# A helical minibinder against a Bacteroidota GrpB family protein

The surface this binder covered on its target, a GrpB family protein from Bacteroidota, ran from a largely hydrophobic helical patch, across an acidic edge, to a pocket rich in histidines and aromatic residues. The 78-residue minibinder laid its first two helices on the patch and reached the pocket through a long loop, a third helix and a short tail.

Target sequence: MKVTFEKYNPVWKEQFESIKKELEKSIGFLHPEIEHIGSTSVEGLSAKPIIDIMIGVKNETELDHIPLLLQGQDCIYYEKYNEEMPYRRFFIKLKDKPLSLDFPEIIHSGDEIPKELHNHELRIAHIHTILTSSEHWLRHIAFRDYLRSHSKVKEEYQQLKEKLSQMEWIDGNDYNDGKDPFIKREEQNALKWYSKK

Starting binder sequence: MRPETPEDSREKERLLARYAEVKRALGAGDSSKEAELDRIQARLAVLFERKSISDAGRSSSETGNENSPARRAFRGLH

The two are predicted to dock like this:
């Protein structure tokens, strides 16, 4: 299967801001942190055009209530993932809002994920809710900020992703396996750099 | 901070269920529900400021299957 990357598109920032405003209407009274993360948050970096959003909350009670607060807001909640990742609540948002009505709002642990939802072309956003005290909060923020301020690392990452997309055609390997050594190394560099700021 | 009572907890649960219904109605075009949405948000803001006993005893921890597809995807999100 080919992974398609697009050149950086400034509309990605606009899409994030629009979705953030929608989220704030439902959960803003909790004063959560809402951050644009992942490759689409780094200017000049090619990426899949899916906006990764991280919602940071203060405690377990808030984490438990975010799915209830986001019901009725055309997000599909993947409750199915909670057992393997109890520290995160995960949602997707589709490009076509009317299409969301054709799917359940919640995919429970006993459910099969509808086959159509495996098509990432339908998705505009992935929404991840975690505690701001989680190591994963810091890890994603530090990596984003590191790439934003280190153009050589950003260019290396872009070249790696382009190379791996060609190798998928050749041998069909999982892109995640090929990216993992780079990501692990540079996350450590990013955390070290971030702690000295 | 005022402690959450059992009555507060039941009210919060009722309001959260109604919140979802109201948002679905608004999304379906029933704009008559906007004022009710605002009232629910104002009340939820008050209820969420109250101290829950369960919060006092909990902390987040990372557990579960490190090699699961979802965990691997979140780790390699970049």
């Amino acid at each position: 299967m080919k992974v398609t990357f697009e050149k950086y598109n400034p509309v990605w920032k606009e899409q994030f801001e629009s979705i953030k405003k929608e989220l704030e209407k439902s959960i803003g009274f909790l004063h959560p942190e809402i951050e644009h993360i992942g490759s689409t948050s780094v200017e000049g970096l090619s990426a899949k055009p899916i906006i990764d959003i991280m919602i940071g909350v203060k405690n377990e009670t808030e984490l438990d209530h975010i799915p209830l607060l986001l019901q009725g807001q055309d997000c599909i909640y993947y409750e199915k993932y909670n057992e393997e990742m109890p520290y995160r609540r995960f949602f997707i948002k589709l490009k076509d809002k009317p299409l969301s009505l054709d799917f359940p709002e919640i995919i429970h642990s006993g459910d099969e994920i509808p086959k159509e939802l495996h098509n990432h072309e339908l998705r505009i956003a992935h929404i991840h809710t975690i505690l701001t005290s989680s190591e994963h909060w810091l890890r994603h923020i530090a990596f984003r900020d590191y790439l934003r301020s280190h153009s050589k690392v950003k260019e290396e990452y872009q070249q790696l992703k382009e190379k791996l997309s060609q190798m998928e055609w050749i041998d069909g390997n999982d892109y995640n396996d090929g990216k993992d050594p780079f990501i692990k190394r540079e996350e450590q560099n990013a955390l070290k750099w971030y702690s000295k700021k | 901070m005022r402690p959450e009572t059992p009555e507060d907890s039941r009210e919060k649960e009722r309001l959260l269920a109604r919140y979802a219904e109201v948002k679905r109605a608004l999304g379906a075009g029933d704009s008559s529900k906007e004022a009710e949405l605002d009232r629910i948000q104002a009340r939820l803001a008050v209820l969420f400021e109250r101290k829950s006993i369960s919060d006092a005893g909990r902390s987040s921890s990372e557990t579960g299957n490190e090699n699961s597809p979802a965990r691997r995807a979140f780790r390699g999100l970049h």

All structures here were modeled, and the effects on binding are estimates that no experiment has tested. Each trial mutated the parent sequence, meaning the best design up to that point, and only predicted improvements were carried forward.

## The acidic edge

Trial 1 made S60->Y in the binder's loop, where the serine touched target L131 and its backbone hydrogen-bonded to target E60. As a result of the mutation, some predicted affinity was lost. The tyrosine lay against target P86 and Y87 instead, and the distant salt bridge from binder R24 to target E105 disappeared. Accommodating the ring may have shifted this parent's pose.

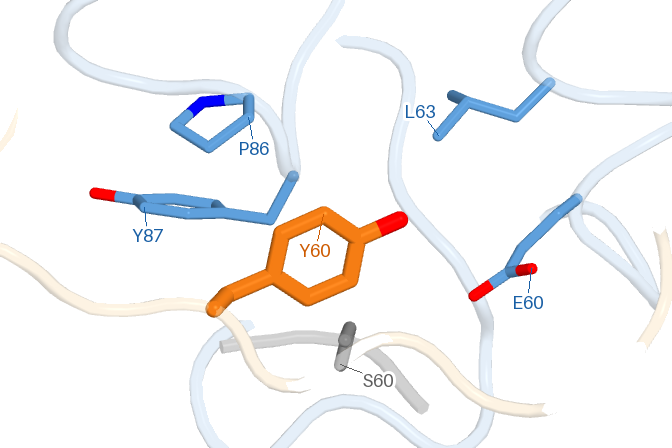
S60->Y near target E60, L63, P86 and Y87, with the old binder laid onto the new pose, the old side chain gray, the new one orange and target residues blue. Only one of the repeated predictions is pictured each time, with dashes for its possible hydrogen bonds; only those that persist from model to model count as bonds in the text.

Trial 2 made D55->E in helix 2, where the aspartate hydrogen-bonded to target T61. The computed call was that binding stayed about flat. The longer glutamate kept that bond and also reached the backbone of target E60, but exposed hydrogen bonds compete with water and probably added little.

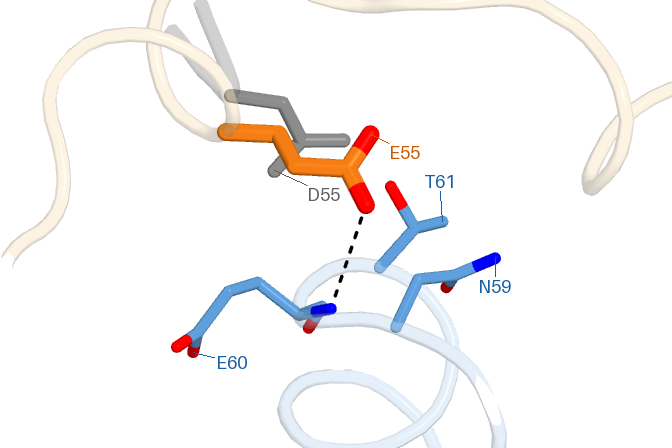
D55->E near target N59, E60 and T61, with the old binder laid onto the new pose.

## The helical patch and the pocket rim

Trial 3 made K23->R in helix 1. The lysine touched target G72 and hydrogen-bonded to target S26, Q73 and the backbone of L69 and Q71. Per the model, the mutation probably left recognition intact. Arginine kept the bonds to S26 and Q73 and met target K25, while the backbone bonds and binder R24's salt bridge were lost. New contacts elsewhere may have compensated.

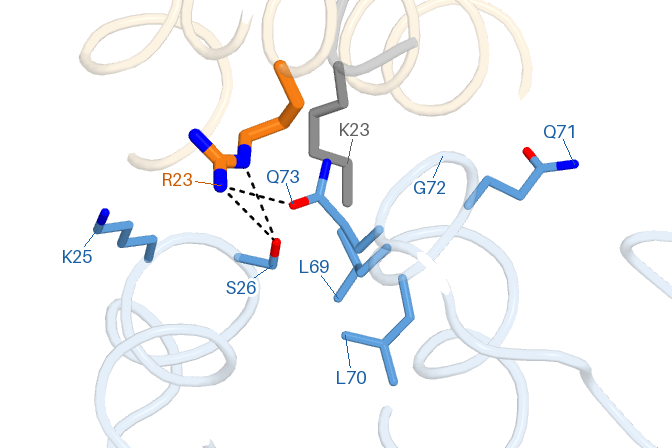
K23->R among target K25, S26 and L69 through Q73.

Trial 4 made A45->W in helix 2, where the alanine rested against target F29. Relative to the parent sequence, predicted affinity was sharply lowered. The binder could no longer be placed reliably, so I can only infer that an indole was too large for the space beside F29.

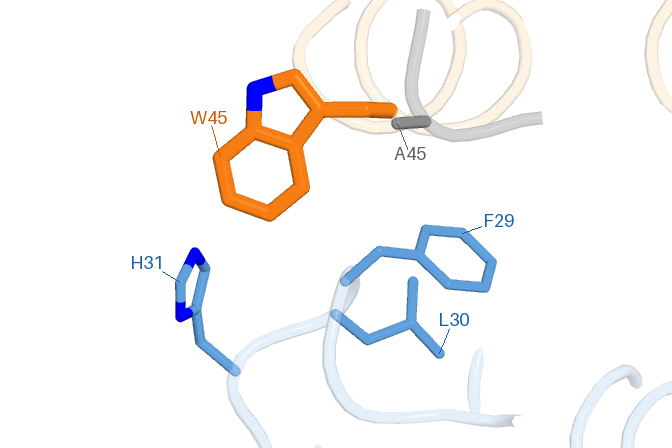
A45->W beside target F29, L30 and H31.

Trial 5 made R75->Y in helix 3, where the arginine's backbone hydrogen-bonded to target R139. Predicted affinity was neither gained nor lost. Tyrosine kept the bond and leaned on R139 as well. An interaction made through the backbone would be expected to tolerate a different side chain.

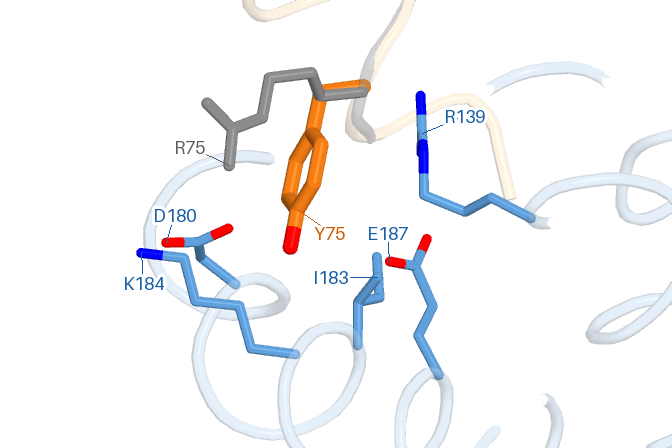
R75->Y with target R139, D180, I183, K184 and E187.

Trial 6 made R24->K in helix 1, where the arginine touched target G72 and formed the salt bridge with target E105. The prediction was that binding went down. Lysine kept the charge but found no lasting partner, suggesting that arginine's reach and forked guanidinium group mattered.

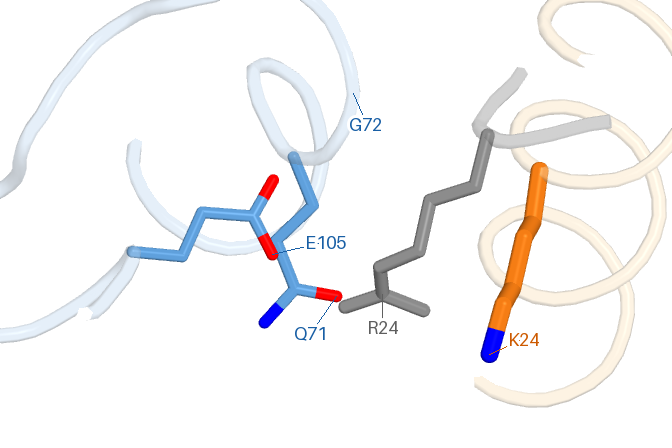
R24->K near target Q71, G72 and E105.

Trial 7 made R24->I, replacing the same partner of target G72 and E105 with a branched hydrophobic residue. Per the model, this probably impaired recognition. Isoleucine also failed to engage the target steadily. Since trial 3 had shed the salt bridge without a net cost, the penalty at this position may reflect losing both contacts together.

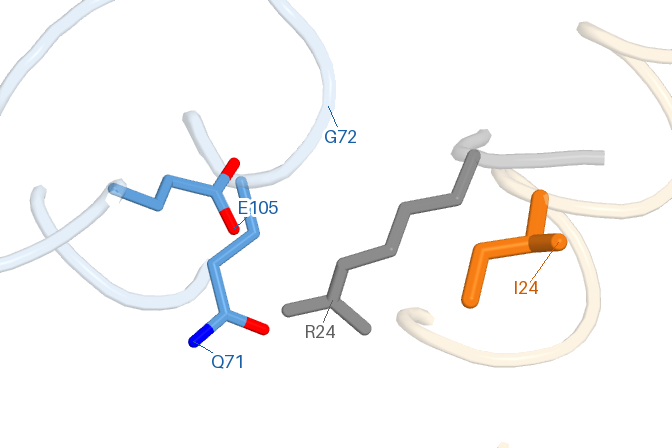
R24->I near target Q71, G72 and E105.

Trial 8 made Q41->T in helix 2, where the glutamine hydrogen-bonded to the backbone of target K25. Compared with the parent sequence, modeled affinity was greatly lowered, and no dependable bound arrangement emerged. Threonine was probably too short to reach that backbone, and its beta branch suits helices poorly.

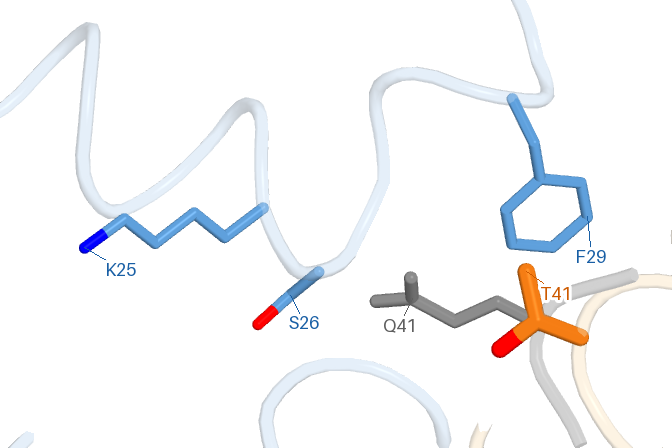
Q41->T beside target K25, S26 and F29.

## The connecting loop

Trial 9 made S60->T at the loop serine that contacted target E60 and L131. The mutation brought no clear gain or loss of predicted affinity. Threonine gave up both contacts for one with target Y87, to which binder E62 now hydrogen-bonded. The bond to E60 therefore looked dispensable, and its loss alone was unlikely to explain trial 1.

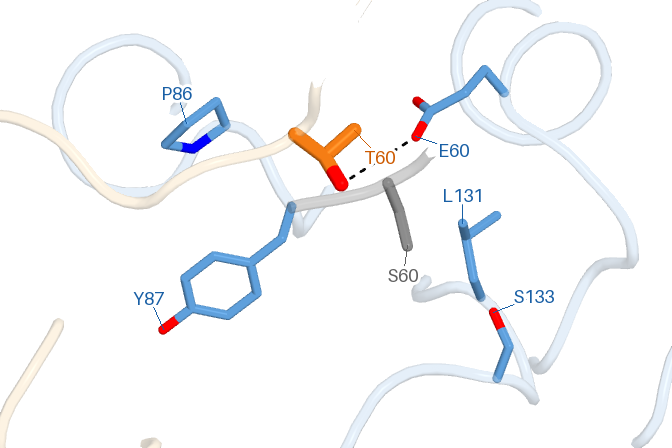
S60->T with target E60, P86, Y87, L131 and S133.

## Around target F29 and S26

Trial 10 made L44->G in helix 2, where the leucine lay against target F29. The computed call was that binding went far down, with no trustworthy pose to inspect. Glycine presumably removed hydrophobic cover from the ring and may also have loosened the helix.

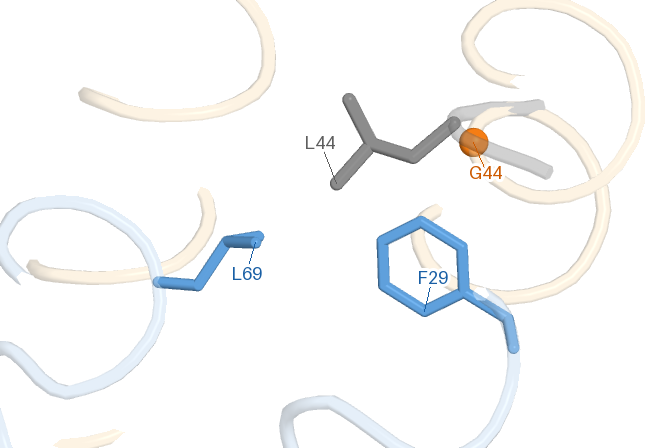
L44->G near target F29 and L69, with the variant laid onto the earlier design's pose.

Trial 11 made L44->T, putting a small polar side chain at the same contact with target F29. Per the model, recognition was probably severely impaired, and the placement was again uncertain. Both replacements lacked leucine's nonpolar bulk and its preference for helices, so either property could have been responsible.

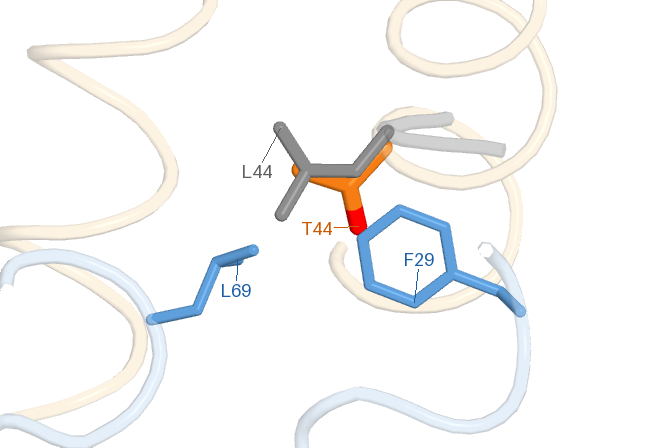
L44->T near target F29 and L69, with the variant laid onto the earlier design's pose.

Trial 12 made Y19->H in helix 1, where the tyrosine touched target S26 and L69 and hydrogen-bonded to the S26 backbone. Relative to the parent sequence, predicted affinity was raised, and this variant became the new parent. Histidine still touched both residues, while binder Q41 took over the bond to the S26 backbone and binder K23 lost its bonds to the target backbone. The smaller ring may have let the glutamine settle closer.

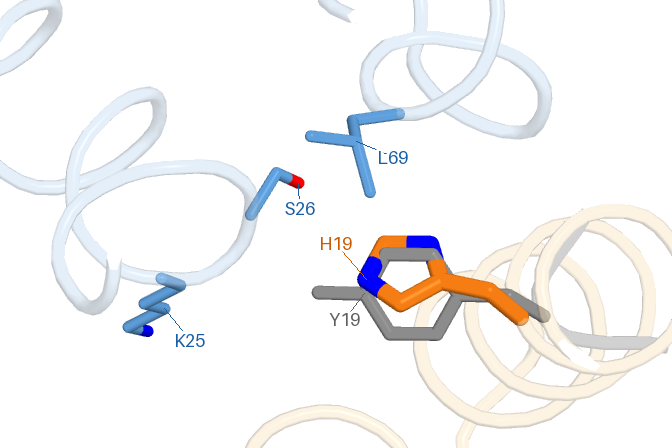
Y19->H beside target K25, S26 and L69.

## From the acidic edge to helix 3

Trial 13 made S52->A in helix 2, where the serine only grazed target T61. As a result, predicted affinity was gained, and the mutation joined H19 in the parent sequence. Alanine merely brushed target N59 and T61, so its own contacts did not explain the gain. It may have steadied the helix, where neighboring binder K51 now met target T61.

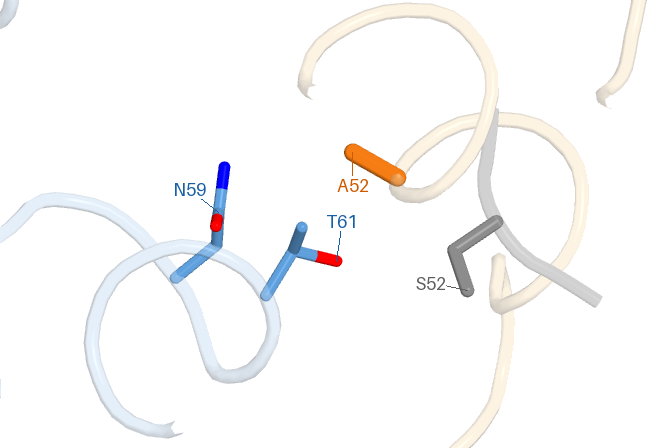
S52->A near target N59 and T61.

Trial 14 made S60->Y in this updated parent, whose serine hydrogen-bonded to target E60. This time the prediction was flat binding. Tyrosine touched target E60, L63 and P86 and hydrogen-bonded to target D64, while binder R24 kept its salt bridge. The contrast with trial 1 suggested that the ring's effect depended on the rest of the binder.

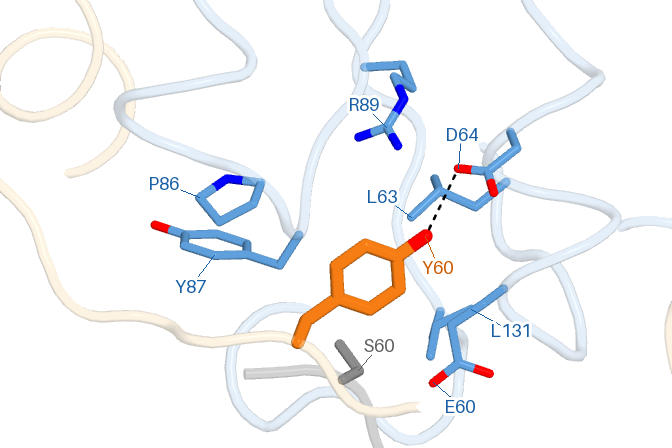
S60->Y with target E60, L63, D64, P86, Y87, R89 and L131.

Trial 15 made S61->R at a binder loop position with no persistent target contact. Per the model, recognition was probably unchanged. Arginine touched target P86 and formed salt bridges with target E60 and D64, but also approached target R89. That repulsion, and the cost of ordering a flexible loop, may have offset the new pairings.

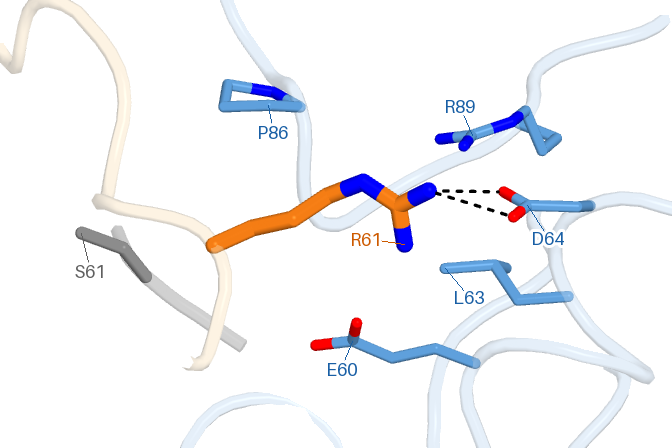
S61->R among target E60, L63, D64, P86 and R89.

Trial 16 made R71->A in helix 3, where the arginine lay across target M85 and Y87. Against the parent sequence, predicted affinity was neither raised nor lowered. Alanine retained only the M85 contact, and binder H78 gained a backbone-to-backbone bond with target S39. The long charged side chain apparently contributed little overall.

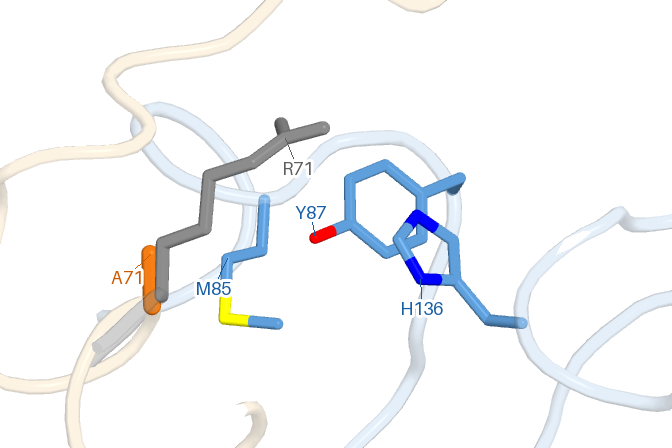
R71->A near target M85, Y87 and H136.

## The interface as a whole

The best design of the series carried Y19->H and S52->A. It had a confidently modeled interface and was predicted to bind far better than the starting sequence.

Final binder sequence: MRPETPEDSREKERLLARHAEVKRALGAGDSSKEAELDRIQARLAVLFERKAISDAGRSSSETGNENSPARRAFRGLH

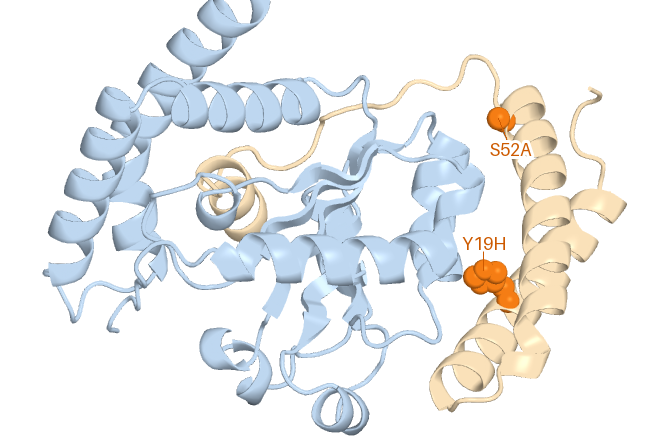
The whole final complex, with the target pale blue, the binder pale orange and the side chains that differ from the start as orange spheres.

For this target, the predictions favored a close fit around its F29, with a helix-forming hydrophobic residue at binder position 44, a small one at 45 and a long hydrogen-bonding glutamine at 41. They also preferred histidine over tyrosine at 19, alanine over serine at 52, and arginine at 24, facing target G72 and E105. Binder L16 and F48 covered the rest of the hydrophobic patch, and binder F74, L77 and H78 filled the pocket around target H140, although none of these was varied.

Additional contacts from binder positions 55, 60, 61 and 75 bought no predicted improvement. The changes to avoid, according to the models, were bulk at 45, a small or polar replacement at 44, a short branched residue at 41 and, less severely, giving up the arginine at 24.